# Fitting a nanobody to the surface of a serine hydrolase

A protein surface that mixes oily and charged side chains poses an awkward chemical problem. Covering the oily ones releases water and is usually favorable, but burying a charge without a partner is costly. The site here, on a serine hydrolase family protein from Hyphomicrobiales, is such a mixture, with leucine, valine and proline lying among glutamate, lysine and arginine.

Target sequence: MAISDIDVLVAPGWKGGDKDTWHAGWIEKLPHARRVEQRDFETPTLSDWTDEIEKQILLSERPVALVGHSLGALTIAHMADALAKLPVIAAFLVTPPELDGPSTIGPMLTGFQSMPTDPLPVPSFLVASRTDPFASYEFAEACANAWGSELIDAGDAGHINSDSGHGPWPEGLLRFGVLLKRARANI

The binder is a 126-residue nanobody with three variable loops, CDR1, CDR2 and CDR3.

Starting nanobody: QVQLVESGGGLVQPGGSLRLSCAASGSSSDFFGMGWYRQAPGKQRELVAHIFIFDFIDYADSVKGRFTISRDNAKNTVYLQMNSLKPEDTAVYYCNELTLDPTSTTYFRADIRYSWGQGTQVTVSS

Backbone model:
């Protein structure tokens, strides 16, 4: 199964993500990659965000690899039951935020306050940063364990966005390639 | 067992052009990228240009618009076209291939393997 045989759906974070961040480059370069367009990136709700991702998976003509950044990664993690019934082959989850404690943005993120604990039904990587301002590394370890994700230690990588120097992200691309190779072995 | 052989280096005047070639033999199914780094005397080795899987290309800011990387998949060869050369481009240029250890079950940063050529000298001098 080549990269041209799958759809890549990119779920960005709060406010739609930075257009200079690595996943914008992936959308530009990969043959069948697109951003999940949420109706409202400023005041997300869990139900709206999961519904749109599910809708986009159902519209795909090919098996789907999901790529999530920040709140988008957390949104995908909430979808374990739905993903078991959808043509999804892999999930690449980058820097999910820790939202179930005191937070300056918690009240604006309706439905996101309960952290998902169900295992994902597909091969998944969780890429975590030791210096992520929105999540401790211990939180990421707990998520990976609960979701059945392979934890990837990105080191002192901030939030893995353009502000942390991740416009181009060669290591992330290599890790995504490994995930897809693993997903092909399961098909 | 990948072997990388660079060619095309030499002496050129400022404003001139060179084309570097890197032929790879012993290709791997775990290929993730191929490209060029350089090292000037007394400096650390630095990225110049790299082609990754899915045809992603990365350039150092100092060479953008002057250098162009390309790959001939049939010949398993990567080229670096270097135009508008400057004295600060003087360095040994190393071809590089990135692979992931196929036996690794971890995805820590150390599992990425770099294979290097022996280098080719580029000198930009009047």
């Amino acid at each position: 199964m080549a990269i041209s045989d799958i759809d890549v759906l990119v779920a960005p974070g709060w406010k739609g993500g930075d257009k200079d961040t690595w996943h914008a480059g992936w959308i530009e370069k990969l043959p069948h990659a697109r951003r999940v367009e949420q109706r409202d990136f400023e005041t997300p709700t869990l139900s709206d965000w999961t519904d749109e991702i599910e809708k986009q998976i159902l519209l795909s003509e090919r098996p789907v690899a999901l790529v999530g950044h920040s709140l988008g990664a957390l949104t995908i993690a909430h979808m374990a039951d739905a993903l078991a019934k959808l043509p999804v082959i892999a999930a690449f989850l980058v820097t999910p935020p820790e939202l179930d404690g005191p937070s300056t943005i918690g009240p604006m993120l309706t439905g996101f306050q309960s952290m998902p604990t169900d295992p994902l039904p597909v091969p998944s990587f969780l890429v975590a940063s030791r210096t992520d301002p929105f999540a401790s590394y211990e939180f990421a370890e707990a998520c990976a364990n609960a979701w059945g994700s392979e934890l990837i230690d990105a080191g002192d990588a901030g939030h893995i966005n353009s502000d942390s120097g991740h416009g181009p992200w060669p290591e992330g691309l290599l890790r995504f390639g490994v995930l897809l190779k693993r997903a092909r072995a399961n098909i | 067992q990948v072997q990388l052989v660079e060619s095309g280096g030499g002496l050129v005047q400022p404003g001139g052009s060179l084309r570097l070639s890197c032929a790879a033999s012993g290709s791997s199914s775990d290929f993730f990228g191929m490209g060029w780094y350089r090292q000037a005397p007394g400096k650390q080795r630095e990225l110049v240009a790299h082609i990754f899987i899915f045809d992603f290309i990365d350039y150092a800011d100092s060479v953008k618009g002057r250098f162009t990387i390309s790959r001939d998949n049939a010949k398993n060869t990567v080229y670096l076209q270097m135009n508008s050369l400057k004295p600060e481009d003087t360095a040994v240029y190393y071809c590089n291939e990135l692979t992931l250890d196929p036996t690794s079950t971890t995805y820590f940063r150390a599992d990425i393997r770099y294979s290097w050529g022996q280098g080719t000298q580029v000198t930009v001098s009047s």

Residues are numbered sequentially along each chain, not by an antibody scheme. Every structure below, and every rise, fall or tie, is a computational estimate rather than a measurement. Each round modifies the best design so far and is compared with it.

## Round 1: F32M

What happens when the binder's Phe32, in CDR1, becomes methionine?

Prediction: The variant ranks lower. Methionine is flexible where phenylalanine is flat and rigid, but neither design settles into a reliable pose, so contacts cannot explain the result. Phe32 stays.

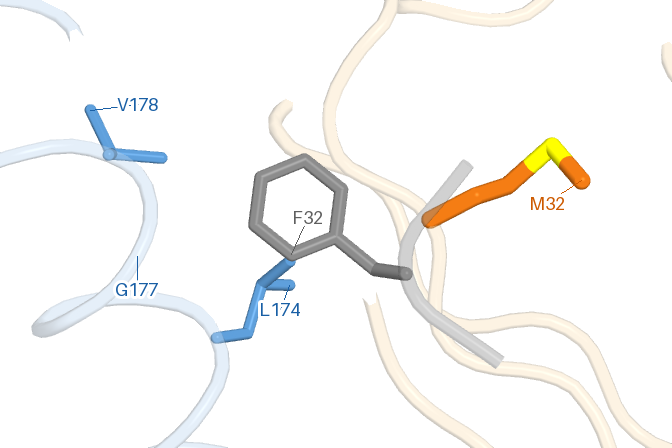
F32M near target Leu174, Gly177 and Val178, with the old side chain in gray, the new one in orange and the target's residues in blue. Throughout, dashed lines are the polar contacts of just the one model drawn; some don't hold up in repeat predictions, and the text doesn't count them.

## Round 2: F56K

How does lysine compare with the binder's Phe56, in CDR2?

Prediction: Modelled affinity falls. A hydrophobic ring gives way to a positive charge, though with both placements uncertain, no particular interaction can be blamed. The starting design is kept.

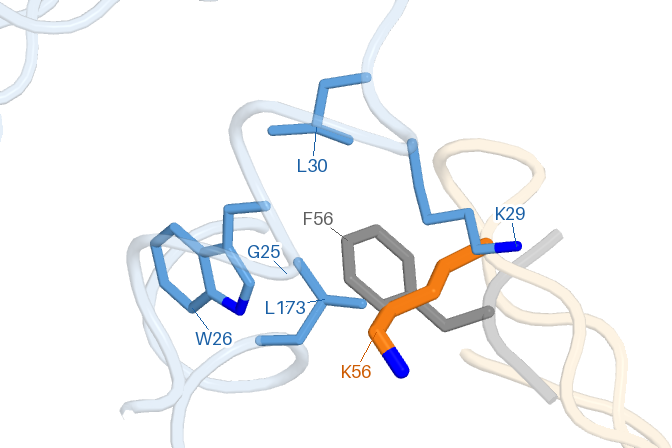
F56K with target Trp26, Lys29, Leu30 and Leu173.

## Round 3: F32Q, F52E and L100Y

What comes of putting glutamine in CDR1, glutamate in CDR2 and tyrosine in CDR3?

Prediction: The combination ranks lower and is dropped. All three substitutions add polarity, but there is still no dependable pose, and their effects cannot be separated.

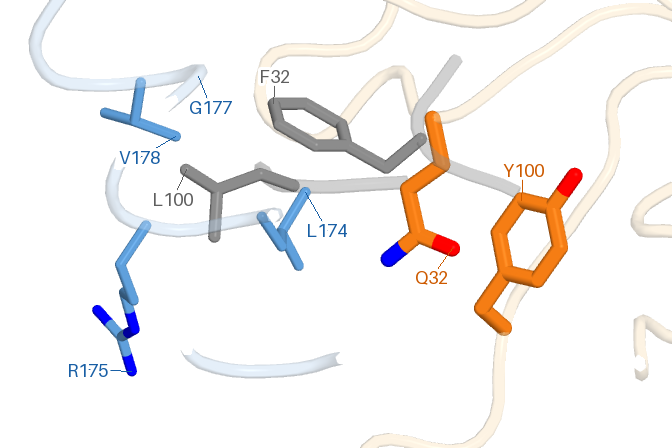
F32Q and L100Y with target Leu174, Arg175, Gly177 and Val178.

## Round 4: F32L, T105K and R109Y

What if the binder takes leucine at 32, while CDR3 gains a lysine at 105 and trades Arg109 for tyrosine?

Prediction: Computed affinity falls, leaving the starting design in place. The substitutions remove a CDR1 ring and relocate a positive charge within CDR3. The binding geometry remains too uncertain to say which matters.

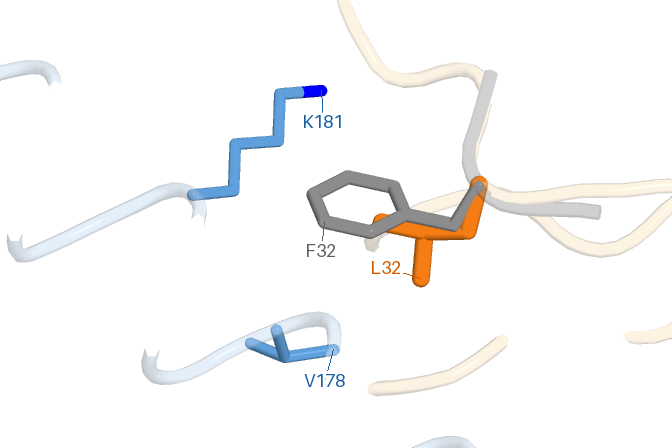
F32L near target Val178 and Lys181, with the old binder laid onto the new pose.

## Round 5: F56Y

What does adding a hydroxyl to the binder's Phe56 do?

Prediction: Modelled affinity rises, and a credible pose emerges. Tyr56 rests against the target's Gly25, Trp26, Lys29, Leu30 and Leu173. A ring plausibly suits this patch because it can cover both the leucines and the hydrocarbon stem of the lysine. No hydrogen bond appears for the hydroxyl, so the contacts do not explain its advantage over phenylalanine. F56Y is carried forward.

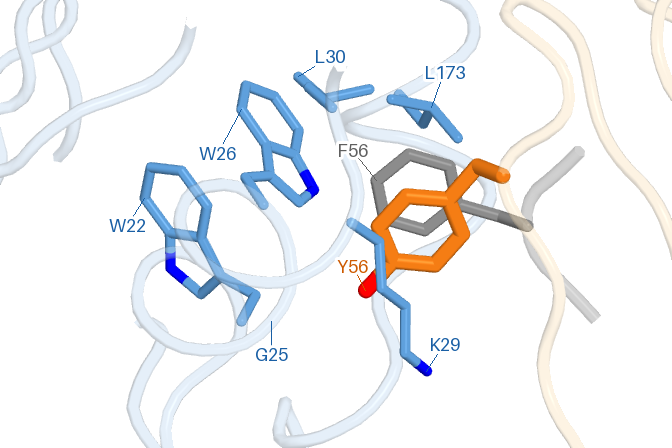
F56Y among target Gly25, Trp26, Lys29, Leu30 and Leu173.

## Round 6: F52K, D58E and L100F

How does the binder respond to lysine at 52 and glutamate at 58 in CDR2, plus phenylalanine at 100 in CDR3?

Prediction: It ranks far lower, and its placement becomes unreliable. Previously, binder Phe52 lay on target Pro170 and Leu173, Asp58 formed a salt bridge with target Lys29, and Leu100 touched target Arg175 and Val178. A charge facing proline and leucine is a likely liability, although the longer acid and the bulkier ring may contribute. None is retained.

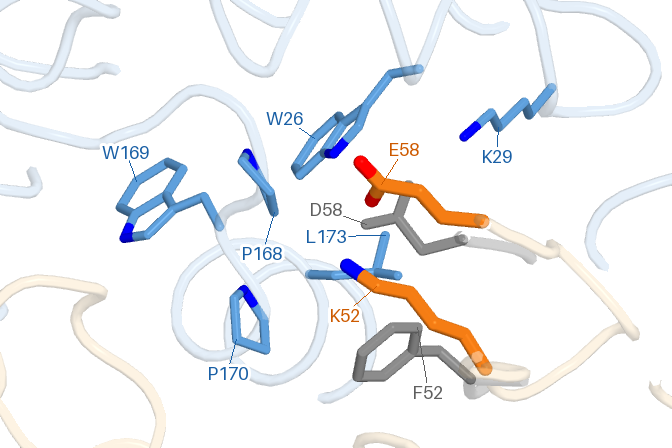
F52K and D58E near target Lys29, Pro170 and Leu173, with the variant laid onto the earlier design's pose.

## Round 7: T106S

What follows from trimming the binder's Thr106, in CDR3, to serine?

Prediction: The ranking is essentially unchanged. Both side chains sit against target Glu150, which suggests that threonine's extra methyl group adds little here. Thr106 remains.

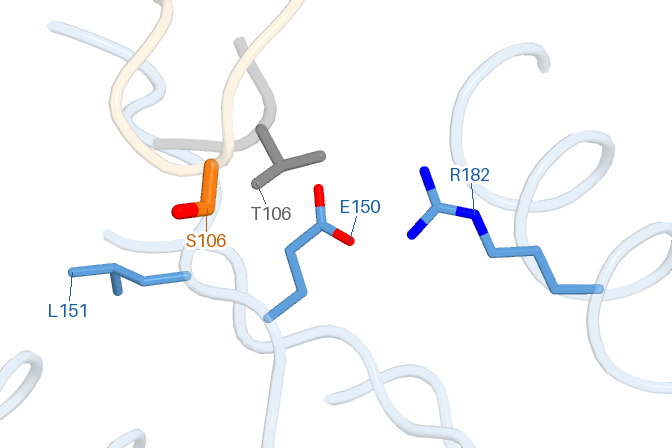
T106S beside target Glu150, Leu151 and Arg182.

## Round 8: F52V, Y56K and I112F

What if two CDR2 rings become valine and lysine while CDR3 gains a ring at 112?

Prediction: Computed affinity falls steeply, and no trustworthy pose remains. Binder Phe52 and Tyr56 had both leaned on target Leu173, while Ile112 met target Glu171 and Leu174. Valine has less reach than phenylalanine, and lysine would bring a like charge toward target Lys29. Both are plausible costs, but neither is isolated, and the set is discarded.

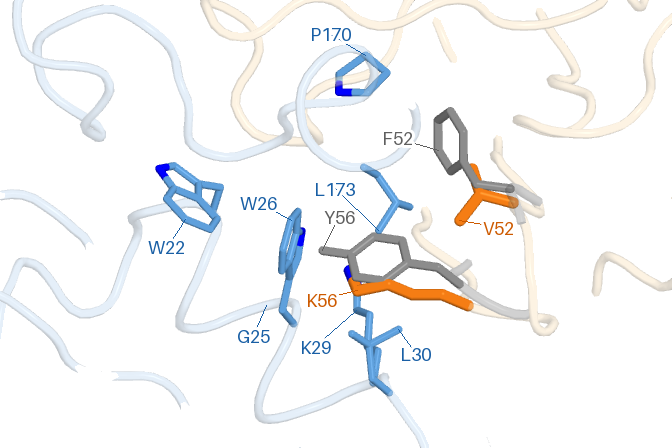
Y56K and F52V near target Trp26, Lys29, Pro170 and Leu173, with the variant laid onto the earlier design's pose.

## Round 9: F52Y, L100I and Y107S

How do tyrosine at 52 in CDR2, and isoleucine at 100 and serine at 107 in CDR3, work together?

Prediction: The design ranks far higher. Binder Tyr52 preserves the ring's contacts with target Pro170 and Leu173. Ile100 keeps target Arg175 and Val178 and also reaches Leu174. At 107, the tyrosine that lay on target Leu151 becomes a serine that only grazes Asp153 and Arg175.

Elsewhere, the backbone of binder Ser104 hydrogen-bonds to target Arg182, and binder Tyr114 meets target Glu171. CDR3 may be seating itself better against the helix, but no single substitution can take the credit. All three are carried forward.

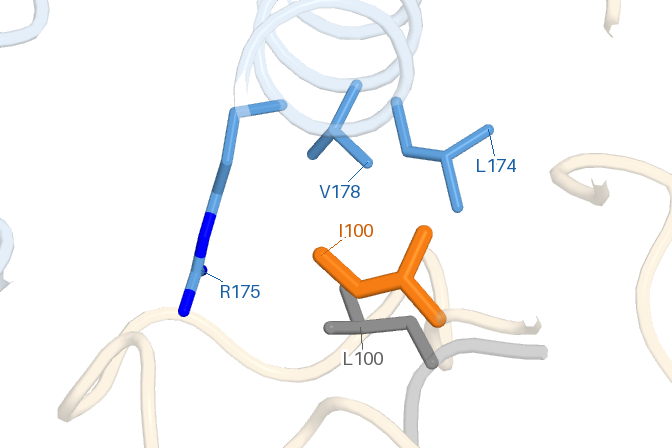
L100I with target Leu174, Arg175 and Val178.

## Round 10: L98F, F108Y and Y114E

What is the effect of phenylalanine at 98, tyrosine at 108 and glutamate at 114, all in CDR3?

Prediction: Modelled affinity falls. Binder Phe108 had covered target Ile152, Asp153, Ala154, Glu171 and Arg175, with a backbone-to-backbone hydrogen bond to Asp153. Tyr108 merely brushes Arg175. Phe98 retains target Leu174 but loses Pro170.

Binder Glu114 gives up the tyrosine's packing and hydrogen bond with target Glu171, perhaps because the two acids repel. In CDR1, Asp30 and Phe32 pick up contacts as Phe31 loses its own. The variant is set aside.

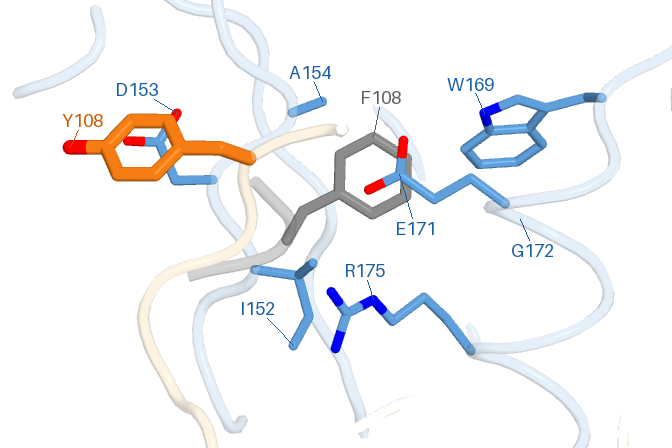
F108Y near target Ile152, Asp153, Ala154, Glu171 and Arg175.

## Round 11: Y56F, I57D and S107Y

What happens if binder positions 56 and 107 revert to their starting residues and Ile57, in CDR2, becomes aspartate?

Prediction: The variant ranks much lower. Phe56 keeps most of the tyrosine's contacts, and Tyr107 rests on target Asp153. However, position 57 loses its backbone hydrogen bond to target Lys29, and binder Asp58 loses its salt bridge to that lysine, although Asp55 gains a backbone bond to it.

Binder Tyr52 also leaves target Leu173, and binder Leu98 leaves Pro170. An extra acid may unsettle an already acidic loop, but that is an inference from three simultaneous changes. None is kept.

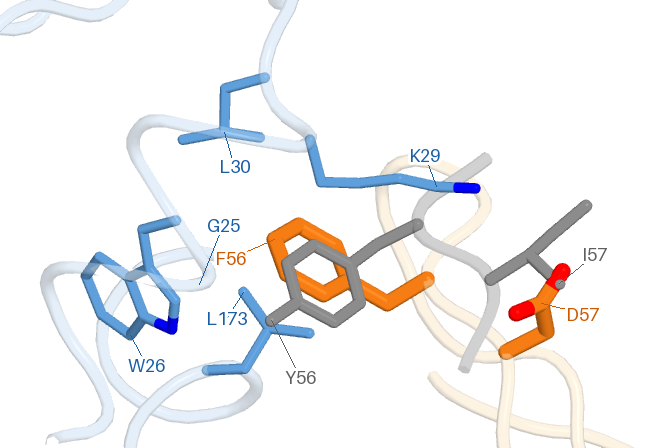
Y56F and I57D with target Trp26, Lys29, Leu30 and Leu173.

## Round 12: I53F, D58T and Y114W

How does the binder fare with phenylalanine at 53 and threonine at 58 in CDR2, and tryptophan at 114 in CDR3?

Prediction: Computed affinity rises. Binder Ile53 had touched target Leu173 and Leu174, whereas Phe53 stretches along the helix over Leu174, Gly177, Val178 and Lys181. Glycine has no side chain, so it probably leaves room for a ring to lie close. Binder Trp114 maintains the hydrogen bond to target Glu171 and extends onto Pro170.

Thr58 gives up the salt bridge to target Lys29, while the backbone of binder Tyr59 now hydrogen-bonds to that lysine. Binder Tyr52 moves from target Pro170 to Leu174, and framework Asp61 comes close to the like-charged target Glu28. Broader packing may outweigh these trade-offs, and the trio becomes part of the best design so far.

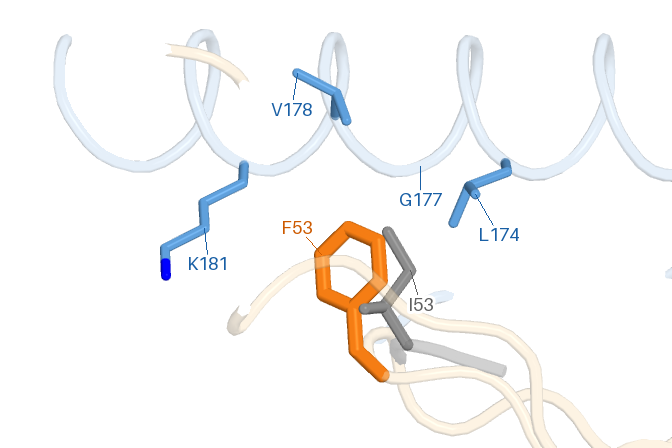
I53F against target Leu174, Gly177, Val178 and Lys181, with the old binder laid onto the new pose.

## Round 13: F31I, L98R and T106S

What do isoleucine at 31 in CDR1, and arginine at 98 and serine at 106 in CDR3, do to the design?

Prediction: The ranking drops sharply, and the pose becomes uncertain. Binder Phe31 had covered target Val178 and Lys181, Leu98 had nestled against target Pro170, Glu171 and Leu174, and Thr106 had hydrogen-bonded to target Glu150. Since T106S alone was neutral earlier, suspicion falls on the lost ring at 31 and the bulky charge at 98. All three are dropped.

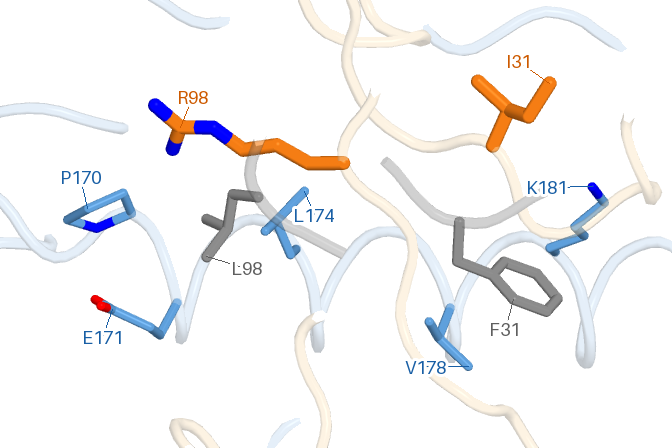
L98R and F31I with target Pro170, Glu171, Leu174, Val178 and Lys181.

## Round 14: Y52A

What happens when the binder's Tyr52 is cut back to alanine?

Prediction: Modelled affinity falls a long way. The tyrosine lay across target Leu173 and Leu174, while alanine scarcely reaches Leu173. The whole binder shifts, gaining contacts at target Pro168, Pro170 and Gly25, but its Phe53 slips off Val178 and Lys181 and its Phe54 leaves Gly177. This single substitution suggests that the ring at 52 both covers the leucines and positions its neighbors. Tyr52 stays.

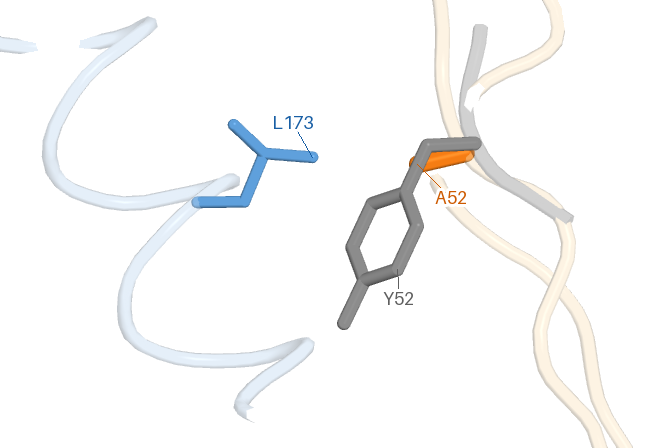
Y52A beside target Leu173, with the old binder laid onto the new pose.

## Round 15: T106D

How does aspartate compare with the binder's Thr106?

Prediction: The two rank about equally. Threonine hydrogen-bonds to target Glu150 and touches Ile152, whereas aspartate makes no lasting contact. Together with the serine result, this implies that the position contributes little. Thr106 is retained.

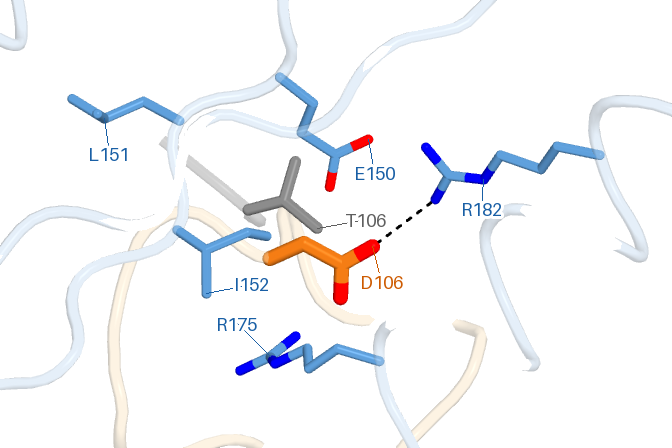
T106D near target Glu150, Leu151 and Ile152.

## Round 16: Y56F

What does removing the hydroxyl from the binder's Tyr56 do on its own?

Prediction: Computed affinity holds steady. Either ring lies against target Lys29, Leu30, Pro31 and Leu173. Tyrosine's advantage in round 5 therefore seems to depend on the rest of the binder, and in this setting the ring appears sufficient. Tyr56 remains.

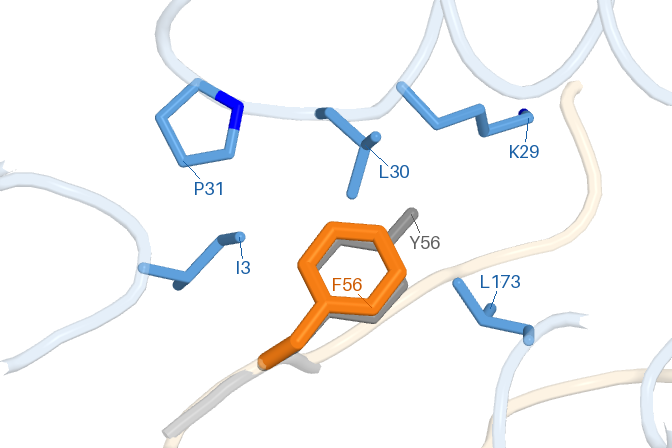
Y56F among target Lys29, Leu30, Pro31 and Leu173.

## Round 17: R109K

What if the binder's Arg109, in CDR3, becomes lysine?

Prediction: There is no appreciable change in rank. Arginine hydrogen-bonds to the backbone of target Ala154, while lysine rests against Asp153. Both offer a positive charge beside an acidic stretch, which may make them interchangeable. Arg109 is kept.

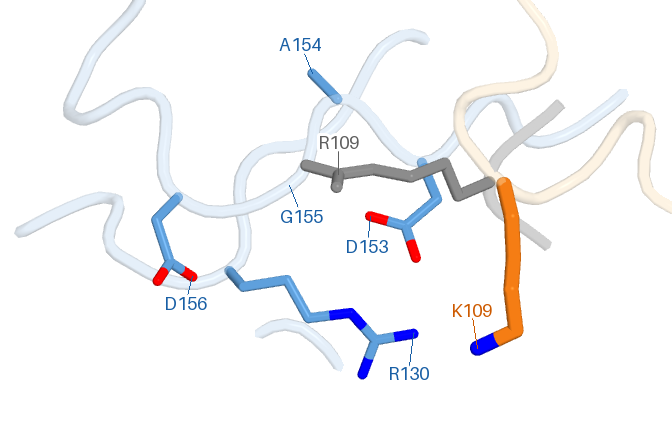
R109K near target Asp153, Ala154 and Asp156.

## Round 18: F53Y

What does adding a hydroxyl to the binder's Phe53 do?

Prediction: The variant ranks far lower. Tyr53 still touches target Leu174 and Gly177 and gains a hydrogen bond to the Gly177 backbone, but it loses Val178 and Lys181. Binder Tyr52 also loses target Leu174. Accommodating the hydroxyl probably pulls the ring out of position, costing more packing than the new bond repays. Phe53 stays.

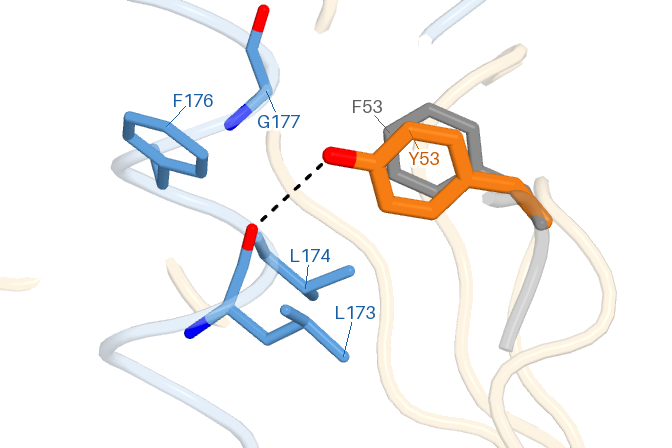
F53Y near target Leu173, Leu174 and Gly177, with the old binder laid onto the new pose.

## What this target wants from a binder

The best design overall comes from round 12 and carries F52Y, I53F, F56Y, D58T, L100I, Y107S and Y114W. It ranks far higher than the start, and its interface is predicted with confidence.

Final nanobody: QVQLVESGGGLVQPGGSLRLSCAASGSSSDFFGMGWYRQAPGKQRELVAHIYFFDYITYADSVKGRFTISRDNAKNTVYLQMNSLKPEDTAVYYCNELTIDPTSTTSFRADIRWSWGQGTQVTVSS

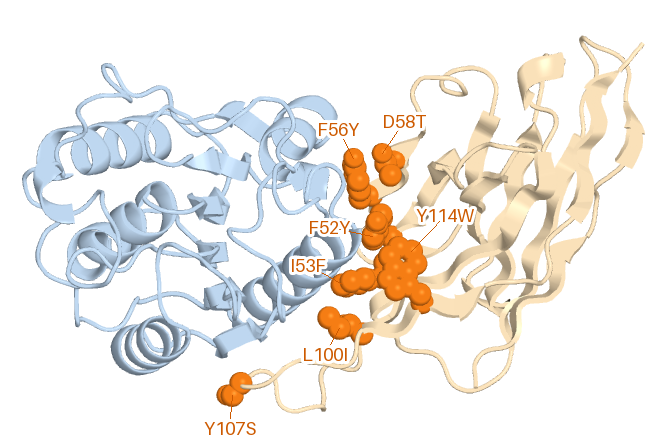
The final complex, with the target in pale blue, the binder in pale orange and the side chains that differ from the start as orange spheres.

The predictions favor covering the target's helical surface from Pro170 to Lys181 with rings and branched hydrocarbons. CDR2 supplies the clearest preferences: an aromatic residue at 52 over target Leu173 and Leu174, phenylalanine at 53 over Gly177 and Val178, and either tyrosine or phenylalanine at 56 beside Lys29 and Leu30. Binder Phe31 and Phe54 extend this cover.

In CDR3, the favored design has aliphatic residues at 98, 100 and 112 and a tryptophan at 114 that both packs on and hydrogen-bonds to target Glu171, although none of these was changed alone. The polar edge is more forgiving, with 106 tolerating serine or aspartate and 109 accepting lysine.

The predictions argue against shrinking 52 to alanine, adding a hydroxyl at 53 or placing lysine at 56. Less directly, they disfavor charges at 52 and 98 and acids at 57 and 114. On this surface, they favor preserving close packing over gaining a hydrogen bond that disturbs it.